# Mutating an antibody Fv against YdfZ

The target was the bacterial selenium delivery protein YdfZ: MKIYDRNRNALTPGQRVMIAATGAVDFLKEAHTDNLTPYQAEHEKCVLLANSREQYAPIELIRLG

The starting binder was an antibody Fv: VH: QVQLVQSGAEVKKPGASVKVSCKASGYTFTSHNIHWVRQAPGQGLEWIGYIQPKSGKTYYNQKFKNRVTMTRDTSTSTAYMELSRLRSEDTAVYYCARAKIDSSGYGSYFDIWGQGTTLTVSS VL: DIQMTQSPSSLSASVGDRVTITCKASQSLSYDGYNPLNWYQQKPGKAPKLLIYAASSLQSGVPSRFSGSGSGTDFTLTISPVQAEDFATYYCQQMLGFRSTFGAGTKLELK

This is the structural model for those sequences.
């Protein structure tokens, strides 16, 4: 399943992203969308970033590069 | 027949840990996510978390985040939930449930539930 | 997280009655016209059983006297006519996200 940031830009592992709420910059490490609905894959915490212990929803992110 | 069969009742003291199993049969284990839900005596249903059996990835209700671990063994089609540092308020029936996505692709629901595992935590 | 407010907490009915149970979400569950609001029946000592999914879709094997309606934030389960085997506790569930939440339950008792 493809995933998208809050601006509908495609997200893939290795991409530079910003956490919209904090402005912190990181890199997308993994996205885990197995057996999720499109809403869940967009709005639920299924993304790991390289330098954070927390999971994020794709809509919480802004693709930077 | 699609079914989820859980391990038997447990009696534990405060501070201990418990590991409940949920064996799936009648379908491809990695084709559906497994959720865990508990019900304290006389109370409603409380979502604990879920696991994606293919990837092993989990997400937990914040209430349990530091005390719960969900795992699976794809070779035996079995999901596990371990709850540590048990307290008396963890006394409940624990259910595993299969999440199914409907034909539209937009809806999800628990179509199959395990029979429940009763945990009693008492001194 | 989305909170589900279910009412009433209990009600009494006779066989043959029409009963309505309501469920209100703290925010809209609607996504592309779809409403992932599910209803379950639970009898003492048993696991919950799915009745209705997607607000109004009847699960296979469930009698047509059960029906669901609603959209957005307001949903209802209707049982008409109530049968002896319907005295149980009923739960609504939102599953818009995978972080599912349930209503507190409605106990349907024989009058």
């Amino acid at each position: 399943m493809k995933i998208y940031d809050r601006n509908r830009n495609a997200l893939t592992p290795g991409q530079r992203v910003m956490i919209a709420a904090t402005g912190a910059v990181d890199f997308l490490k993994e996205a885990h969308t197995d057996n999720l609905t499109p809403y869940q894959a967009e709005h639920e915490k299924c993304v790991l970033l390289a330098n954070s212990r927390e999971q994020y929803a794709p809509i919480e992110l802004i693709r930077l590069g | 027949q699609v079914q989820l069969v859980q391990s038997g009742a447990e009696v534990k003291k405060p501070g201990a840990s418990v590991k409940v199993s949920c064996k799936a049969s009648g379908y491809t284990f990695t084709s559906h996510n497994i959720h865990w839900v508990r019900q304290a005596p006389g109370q409603g249903l409380e979502w604990i978390g879920y696991i994606q059996p293919k990837s092993g990835k989990t997400y937990y209700n914040q209430k349990f985040k530091n005390r719960v671990t969900m795992t699976r063994d794809t070779s035996t089609s079995t999901a596990y939930m371990e709850l540590s540092r048990l307290r008396s308020e963890d006394t409940a029936v624990y259910y595993c449930a299969r999440a199914k996505i409907d034909s539209s692709g937009y809806g999800s629901y628990f179509d199959i539930w395990g029979q429940g595992t009763t945990l009693t935590v008492s001194s | 997280d989305i909170q589900m407010t279910q009412s009433p907490s209990s009600l009494s009915a006779s066989v043959g009655d029409r009963v309505t149970i309501t469920c209100k979400a703290s925010q809209s569950l609607s996504y592309d016209g779809y409403n992932p609001l599910n209803w379950y029946q639970q009898k003492p000592g048993k696991a919950p059983k799915l009745l209705i999914y997607a607000a109004s879709s009847l699960q296979s094997g469930v009698p047509s006297r059960f029906s669901g309606s609603g959209s957005g934030t307001d949903f209802t389960l209707t049982i008409s006519p109530v049968q002896a085997e319907d005295f149980a506790t009923y739960y609504c569930q939102q599953m818009l996200g995978f972080r599912s939440t349930f209503g507190a339950g409605t106990k349907l008792e024989l009058k």

Binder residues carry the prefix H: (heavy chain) or L: (light chain), and unprefixed residues belong to the target. Numbering is sequential along each chain. All structures and outcomes were computed from models of the interface rather than measured.

The site ran from His32 to Leu48 and also included Gln55. A loop bearing Asp34, Asn35 and Leu36 led into a short helix bearing Tyr39, Gln40 and Glu42, followed by Glu44 and Lys45. At the start, the heavy chain mainly met His32 and the loop, while the light chain covered the helix and Glu44.

## L:P36H and L:S100A

Neither L:Pro36 in CDR-L1 nor L:Ser100 in CDR-L3 touched the target consistently. The binder was altered to histidine and alanine at these positions, and its predicted grip was thereby tightened. The new residues made no lasting contact either, so direct contacts did not explain the gain. This mutant became the reference, the design on which further mutations were built and judged.

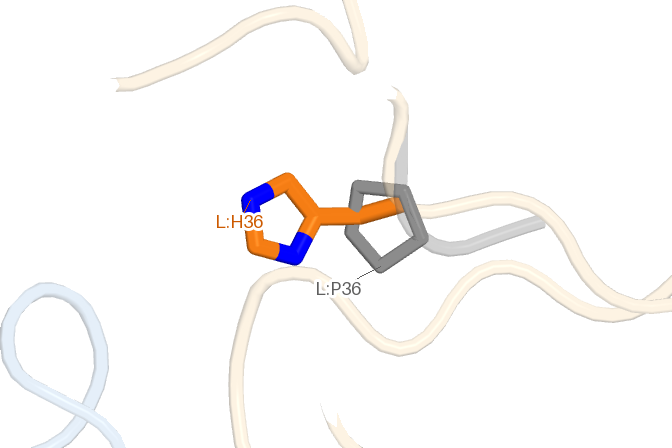
L:P36H is shown with the old side chain gray and the new one orange, with no target residue (otherwise blue) near enough to draw. Here and below, any dashes link polar atoms that lie close in one sampled model; some don't hold up in repeat predictions, and the text doesn't count them.

## H:K57Y, L:D32E and L:G97I

H:Lys57 in CDR-H2 formed a salt bridge with Glu30 and lay against His32 and Leu48. The L:Gly97 backbone hydrogen-bonded to Gln40, while L:Asp32 had no regular partner. With tyrosine, isoleucine and glutamate in their respective places, the binder was expected to bind more avidly than the reference.

H:Tyr57 rested against His32, Cys46, Leu48 and Gln55, and hydrogen-bonded to Gln55 and the Lys45 backbone. L:Ile97 met Tyr39 and Glu44. The added packing probably outweighed the lost salt bridge, although no mutation was tested alone. All three were carried forward.

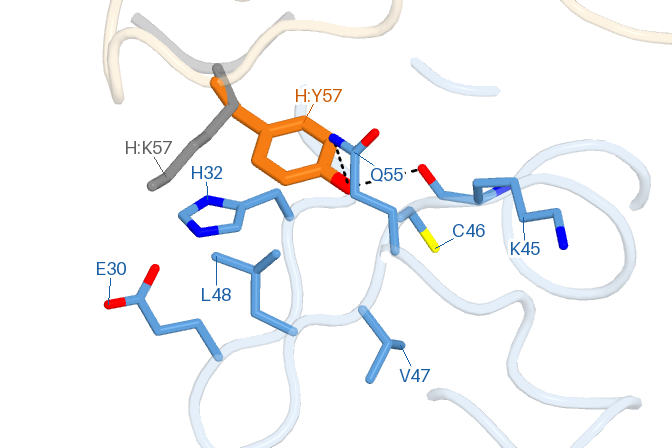
H:K57Y is shown with Glu30, His32, Lys45, Cys46, Leu48 and Gln55.

## H:N33D, H:Y59K and L:R99L

H:Asn33 in CDR-H1 hydrogen-bonded to the backbone of Asp34 and Asn35, H:Tyr59 touched Lys45 and Gln55, and L:Arg99 formed a salt bridge with Glu44. The triple mutant was predicted to bind far less avidly than the reference.

H:Asp33 bonded to Asn35, but H:Lys59 only grazed the target and L:Leu99 lost the salt bridge. Placing an acid near Asp34 and a base near Lys45 may also have introduced repulsion.

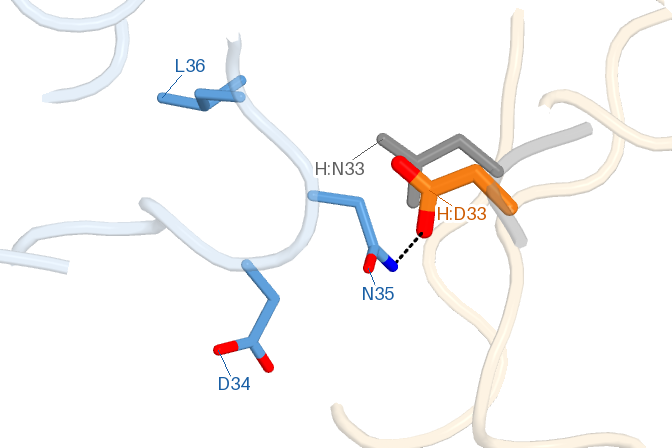
H:N33D is shown with Asp34, Asn35 and Leu36.

## H:S31V, H:Y50F and L:F98P

The H:Ser31 backbone bonded to Asn35, and H:Tyr50 touched Leu36. L:Phe98 in CDR-L3 lay against Leu36, Gln40 and Glu44, with a backbone hydrogen bond to Glu44. When the three mutations were introduced, predicted binding weakened.

H:Val31 scarcely reached Asn35, H:Phe50 met Glu44 instead of Leu36, and L:Pro98 kept only its packing against Gln40 and Glu44. Proline has no amide hydrogen, which likely explained the missing bond to Glu44.

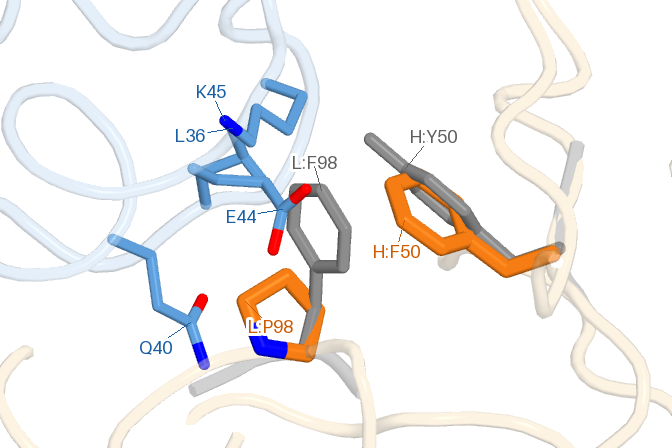
L:F98P and H:Y50F are shown with Leu36, Gln40, Glu44 and Lys45.

## H:Y50P, H:Y57Q and L:L96F

H:Tyr50 touched Leu36, H:Tyr57 covered the patch around Cys46 and Leu48, and L:Leu96 met Tyr39. All three were replaced, and the modelled grip was greatly loosened.

L:Phe96 still met Tyr39, but H:Gln57 retained only His32 and H:Pro50 lost contact. Glutamine probably could not substitute for a broad ring, and proline may have strained the base of CDR-H2.

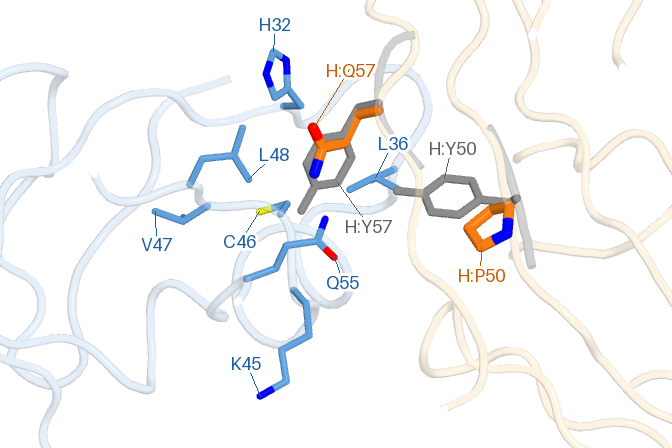
H:Y57Q and H:Y50P are shown with His32, Leu36, Cys46, Leu48 and Gln55.

## H:S31T, H:K54H and H:G107S

H:Ser31 bonded to Asn35 through its backbone, while H:Lys54 and H:Gly107 merely brushed Asp34 and Thr37, respectively. The binder with these mutations was expected to bind about as avidly as the reference.

H:Thr31 preserved the backbone bond, H:Ser107 remained marginal, and H:His54 gained a hydrogen bond to Asp34, perhaps worth little in competition with water. The reference was retained.

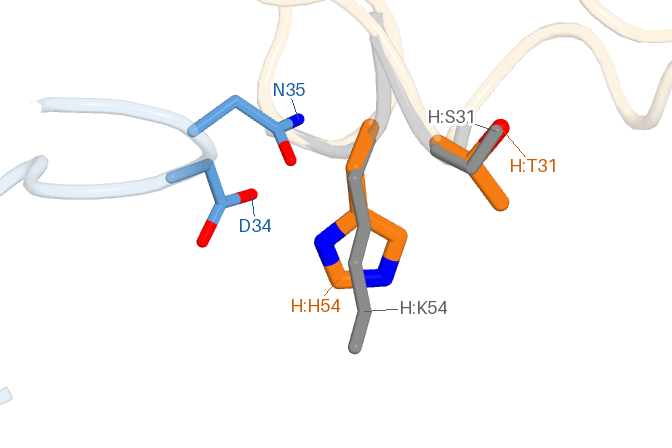
H:S31T and H:K54H are shown with Asp34 and Asn35.

## H:A99V, H:G107T and H:Y109G

In CDR-H3, H:Ala99 and H:Tyr109 had no persistent contacts, and H:Gly107 only skimmed Thr37. The mutant was predicted to bind more avidly than the reference.

H:Val99 and H:Thr107 both pressed against Asn35, and the threonine hydrogen-bonded to its backbone. H:Gly109 stayed out of contact. The small branched side chains plausibly filled space around Asn35, though removing the tyrosine could also have helped. This mutant became the reference.

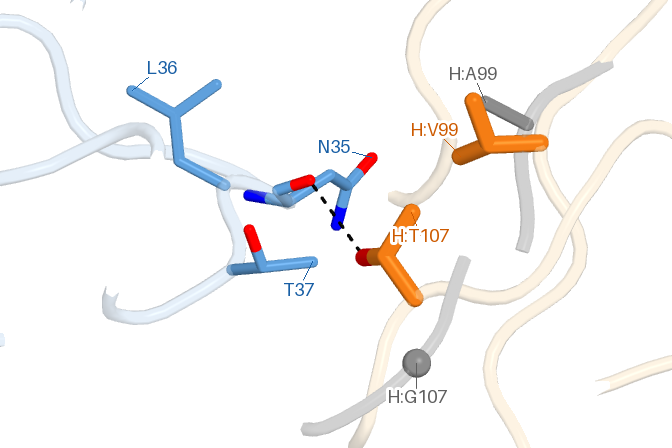
H:G107T and H:A99V are shown with Asn35, Leu36 and Thr37, with the old binder laid onto the new pose.

## H:Y57D and L:I97Y

H:Tyr57 spanned His32, Cys46, Leu48 and Gln55, and L:Ile97 leaned on Glu44. When aspartate and tyrosine were introduced, predicted binding weakened sharply.

No reliable pose emerged, so new contacts could not be assigned. A short, charged side chain may have been poorly suited to the partly nonpolar patch at Leu48.

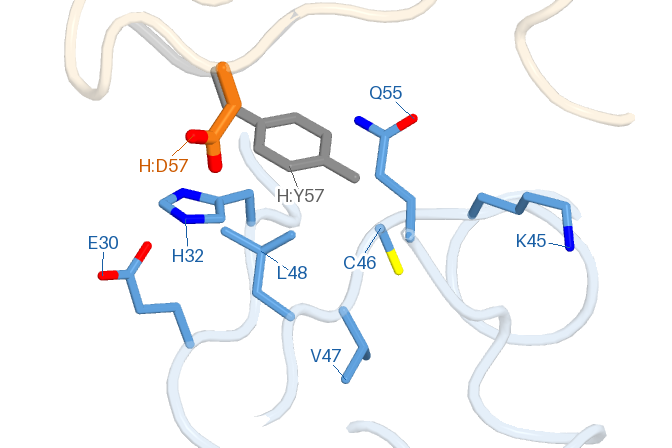
H:Y57D is laid onto the earlier design's pose beside Glu30, His32, Cys46, Leu48 and Gln55.

## H:S55A, H:Y57V and L:Y31N

H:Ser55 hydrogen-bonded to His32, beside the patch under H:Tyr57. L:Tyr31 touched Pro38, Tyr39 and His43 and bonded to Glu42. All three side chains were shortened, and the computed grip was much loosened.

H:Ala55 lost its bond, H:Val57 kept only His32 and Gln55, and L:Asn31 kept only Tyr39. The pose shifted and CDR-H1 lost bonds to Asp34 and Asn35, suggesting that the replaced residues had helped position the binder.

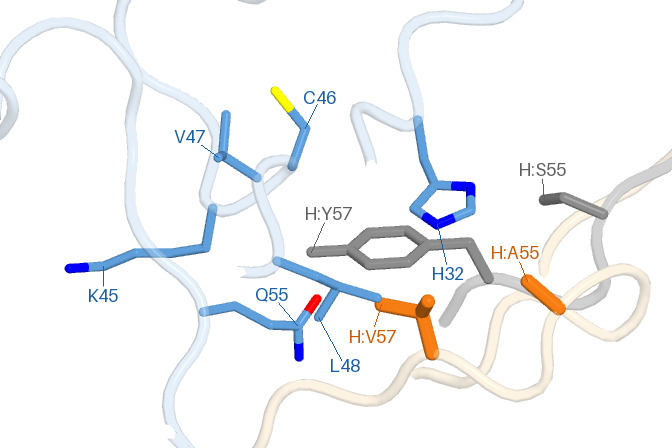
H:Y57V and H:S55A are shown with His32, Cys46, Leu48 and Gln55.

## H:Q52T and H:Y106F

H:Gln52 touched His32 and Asp34 and bonded to the His32 backbone, while H:Tyr106 lay on Thr37 and Pro38. The binder with both mutations was expected to bind about as avidly as the reference.

H:Thr52 kept only Asp34 and H:Phe106 only Pro38, so the lost contacts apparently mattered little. Neither mutation was carried forward.

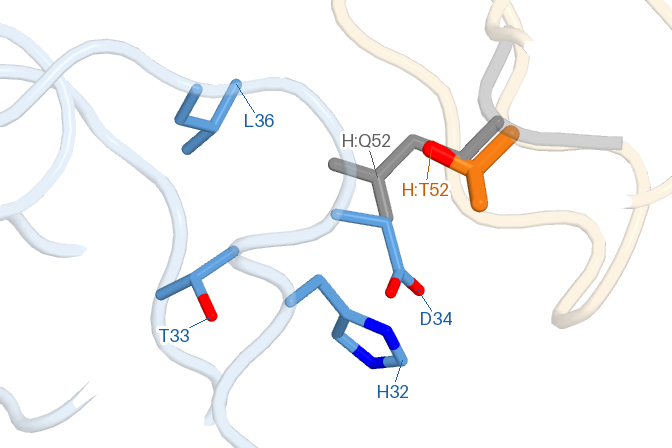
H:Q52T is shown with His32, Thr33, Asp34 and Leu36.

## L:L96T and L:I97W

In CDR-L3, L:Leu96 touched Tyr39 and L:Ile97 touched Glu44. The double mutant was predicted to bind much less avidly than the reference.

L:Thr96 just grazed Gln40, and L:Trp97 lay against His43. Although new bonds appeared elsewhere, the heavy chain lost bonds to Asn35 and His32. The changed shape of CDR-L3 may have disturbed the fit of both chains.

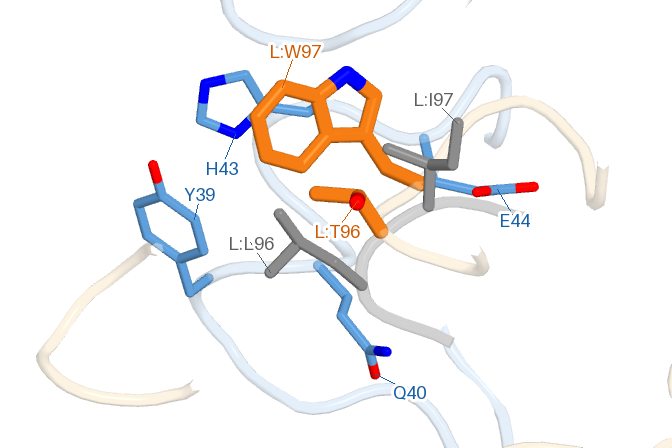
L:I97W and L:L96T are shown with Tyr39, Gln40, His43 and Glu44.

## H:Y57R and H:V99T

H:Tyr57 covered the Leu48 patch and bonded to Lys45 and Gln55, while H:Val99 flanked Asn35. When arginine and threonine were introduced, modelled binding fell steeply.

H:Arg57 formed a salt bridge with Glu30, bonded to His32 and still touched Leu48, but gave up Lys45, Cys46 and Gln55. H:Thr99 hardly reached Asn35. As with the original lysine, pairing with Glu30 seemed a poor exchange for the tyrosine's contacts.

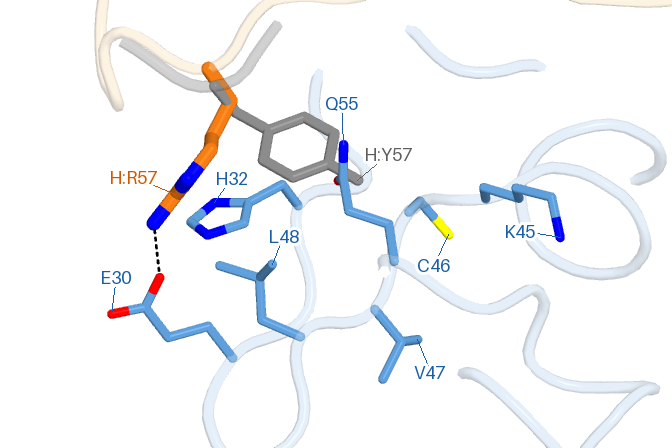
H:Y57R is shown with Glu30, His32, Lys45, Cys46, Leu48 and Gln55.

## H:N33T and L:F98E

H:Asn33 engaged Asn35 and the Asp34 backbone, and L:Phe98 sat among Leu36, Gln40, Glu44 and Lys45. Both were replaced, and the predicted grip was thereby greatly loosened.

H:Thr33 held Asn35 but lost Asp34. L:Glu98 bonded to the Lys45 backbone, yet lost Leu36 and brought its negative charge close to Glu44. Repulsion and reduced nonpolar packing were both plausible costs.

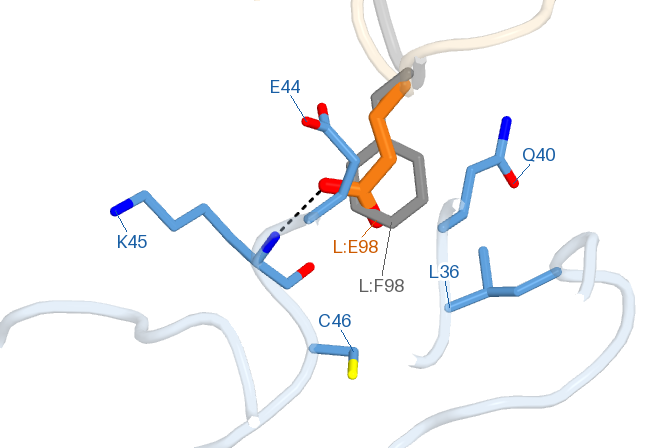
L:F98E is shown with Leu36, Gln40, Glu44 and Lys45.

## H:N33K, H:Y59D and L:L96N

H:Asn33 bonded to Asp34 and Asn35, H:Tyr59 lay along Lys45, and L:Leu96 met Tyr39. The binder with these mutations was expected to bind far less avidly than the reference.

L:Asn96 still touched Tyr39, but H:Lys33 only brushed Asp34, H:Asp59 lost contact, and the pose moved. Charges opposite to those of Asp34 and Lys45 yielded no salt bridges, perhaps because their geometry was unsuitable.

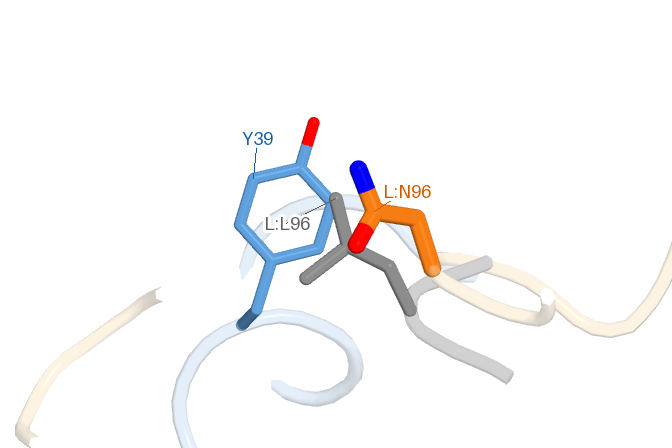
L:L96N is shown with Tyr39.

## H:Y57F, H:Y59T and L:F98L

H:Tyr57 covered the Leu48 patch, H:Tyr59 touched Lys45, and L:Phe98 reached from Leu36 to Lys45. The mutant was predicted to bind less avidly than the reference.

H:Phe57 preserved the ring's packing but lacked the hydrogen bonds to Gln55 and the Lys45 backbone. H:Thr59 made only glancing contact, and L:Leu98 kept Leu36 but lost Lys45. The missing hydroxyl and thinner packing around Lys45 may both have contributed.

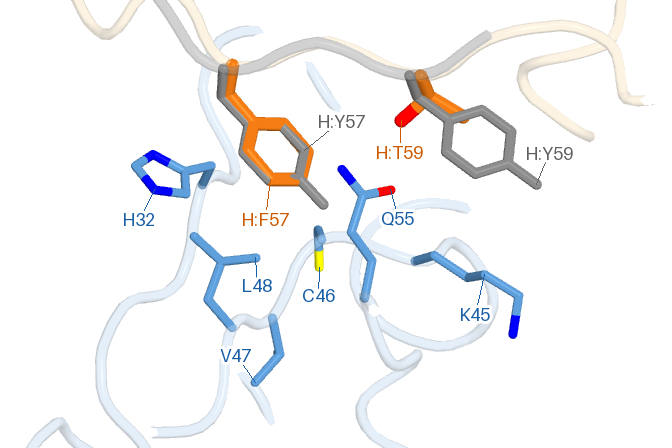
H:Y57F and H:Y59T are shown with His32, Lys45, Cys46, Leu48 and Gln55.

## H:S55G, H:V99E and L:Y31R

H:Ser55 bonded to His32, H:Val99 touched Asn35, and L:Tyr31 lay against the helix. When glycine, glutamate and arginine were introduced, predicted binding weakened greatly.

The pose was too uncertain for contacts to explain the result. Long, charged side chains may have fitted badly where neutral ones had packed.

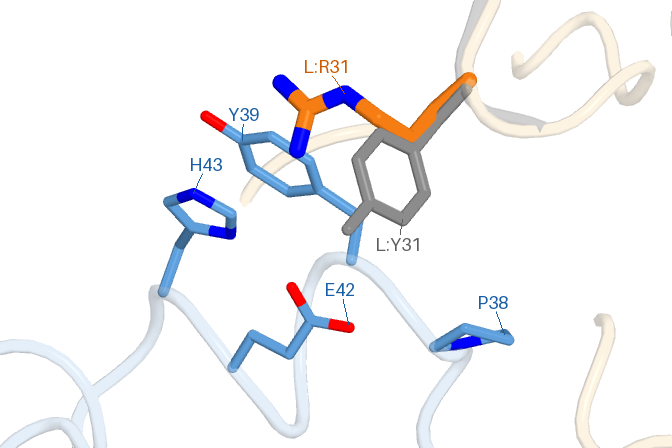
L:Y31R is laid onto the earlier design's pose beside Pro38, Tyr39, Glu42 and His43.

## H:S55L, H:Y57V and H:Y59H

H:Ser55, H:Tyr57 and H:Tyr59 together engaged His32, Lys45, Cys46, Leu48 and Gln55. This stretch of CDR-H2 was altered, and the modelled grip was severely loosened.

H:Leu55 touched His32, H:Val57 reached only Gln55, and H:His59 had no stable partner. As in the earlier H:Y57V mutant, the pose shifted and CDR-H1 lost bonds, suggesting that valine was too small to anchor the loop.

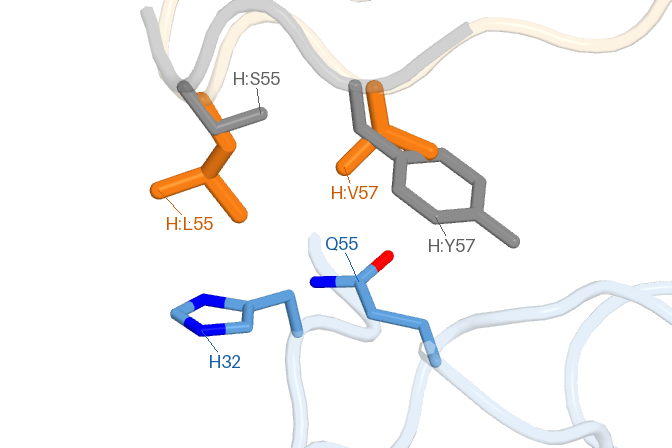
H:Y57V and H:S55L are shown with His32 and Gln55, with the old binder laid onto the new pose.

## H:Y57K, L:H36V and L:F98S

H:Tyr57 lay on the Leu48 patch, L:His36 by now touched Thr37, and L:Phe98 covered Leu36 and its neighbours. The binder with these mutations was expected to bind far less avidly than the reference.

H:Lys57 kept His32 and Cys46 and formed a salt bridge with Glu44. L:Ser98 only hydrogen-bonded to Glu44, and L:Val36 lost contact. New polar links apparently failed to compensate for the lost packing.

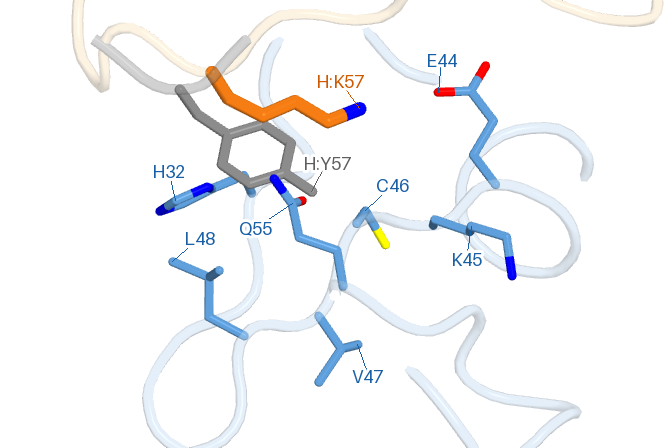
H:Y57K is shown with His32, Glu44, Cys46, Leu48 and Gln55.

## The final design and what the target favored

The best design combined H:K57Y, H:A99V, H:G107T, H:Y109G, L:D32E, L:P36H, L:G97I and L:S100A. Its interface was modelled with confidence, and its predicted binding was far better than that of the starting Fv.

Its sequence was: VH: QVQLVQSGAEVKKPGASVKVSCKASGYTFTSHNIHWVRQAPGQGLEWIGYIQPKSGYTYYNQKFKNRVTMTRDTSTSTAYMELSRLRSEDTAVYYCARVKIDSSGYTSGFDIWGQGTTLTVSS VL: DIQMTQSPSSLSASVGDRVTITCKASQSLSYEGYNHLNWYQQKPGKAPKLLIYAASSLQSGVPSRFSGSGSGTDFTLTISPVQAEDFATYYCQQMLIFRATFGAGTKLELK

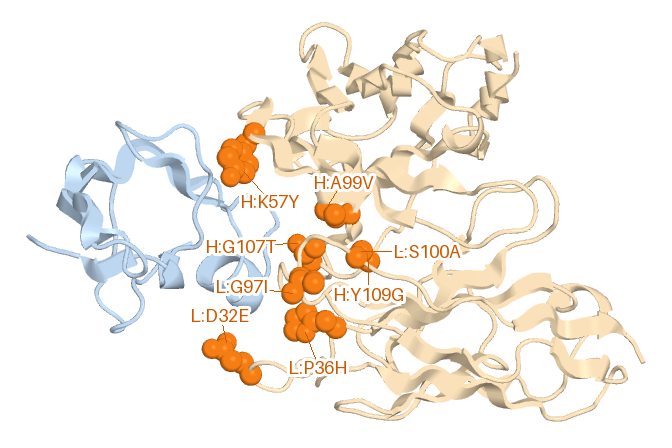
The final complex is shown with the target pale blue, the binder pale orange and the mutated side chains as orange spheres.

Because mutations always came in groups, preferences at single positions remained inferences. The predictions most consistently favored tyrosine at H:57, with its ring against His32, Cys46 and Leu48 and its hydroxyl available to Gln55 and the Lys45 backbone. They also favored aromatic residues at L:98 over Leu36, at L:31 against the helix and at H:59 along Lys45. Around Asn35 they favored compact, neutral residues, namely H:Asn33, H:Val99 and H:Thr107. Medium aliphatic side chains at L:96 and L:97 suited the surface at Tyr39 and Glu44.

The predictions disfavored designs that removed those rings, put a charge at H:33 or H:99, placed an acid at L:98 beside Glu44, or enlarged L:97 to an aromatic residue. Although the site held several charges, close packing supported by hydrogen bonds fared better than new salt bridges.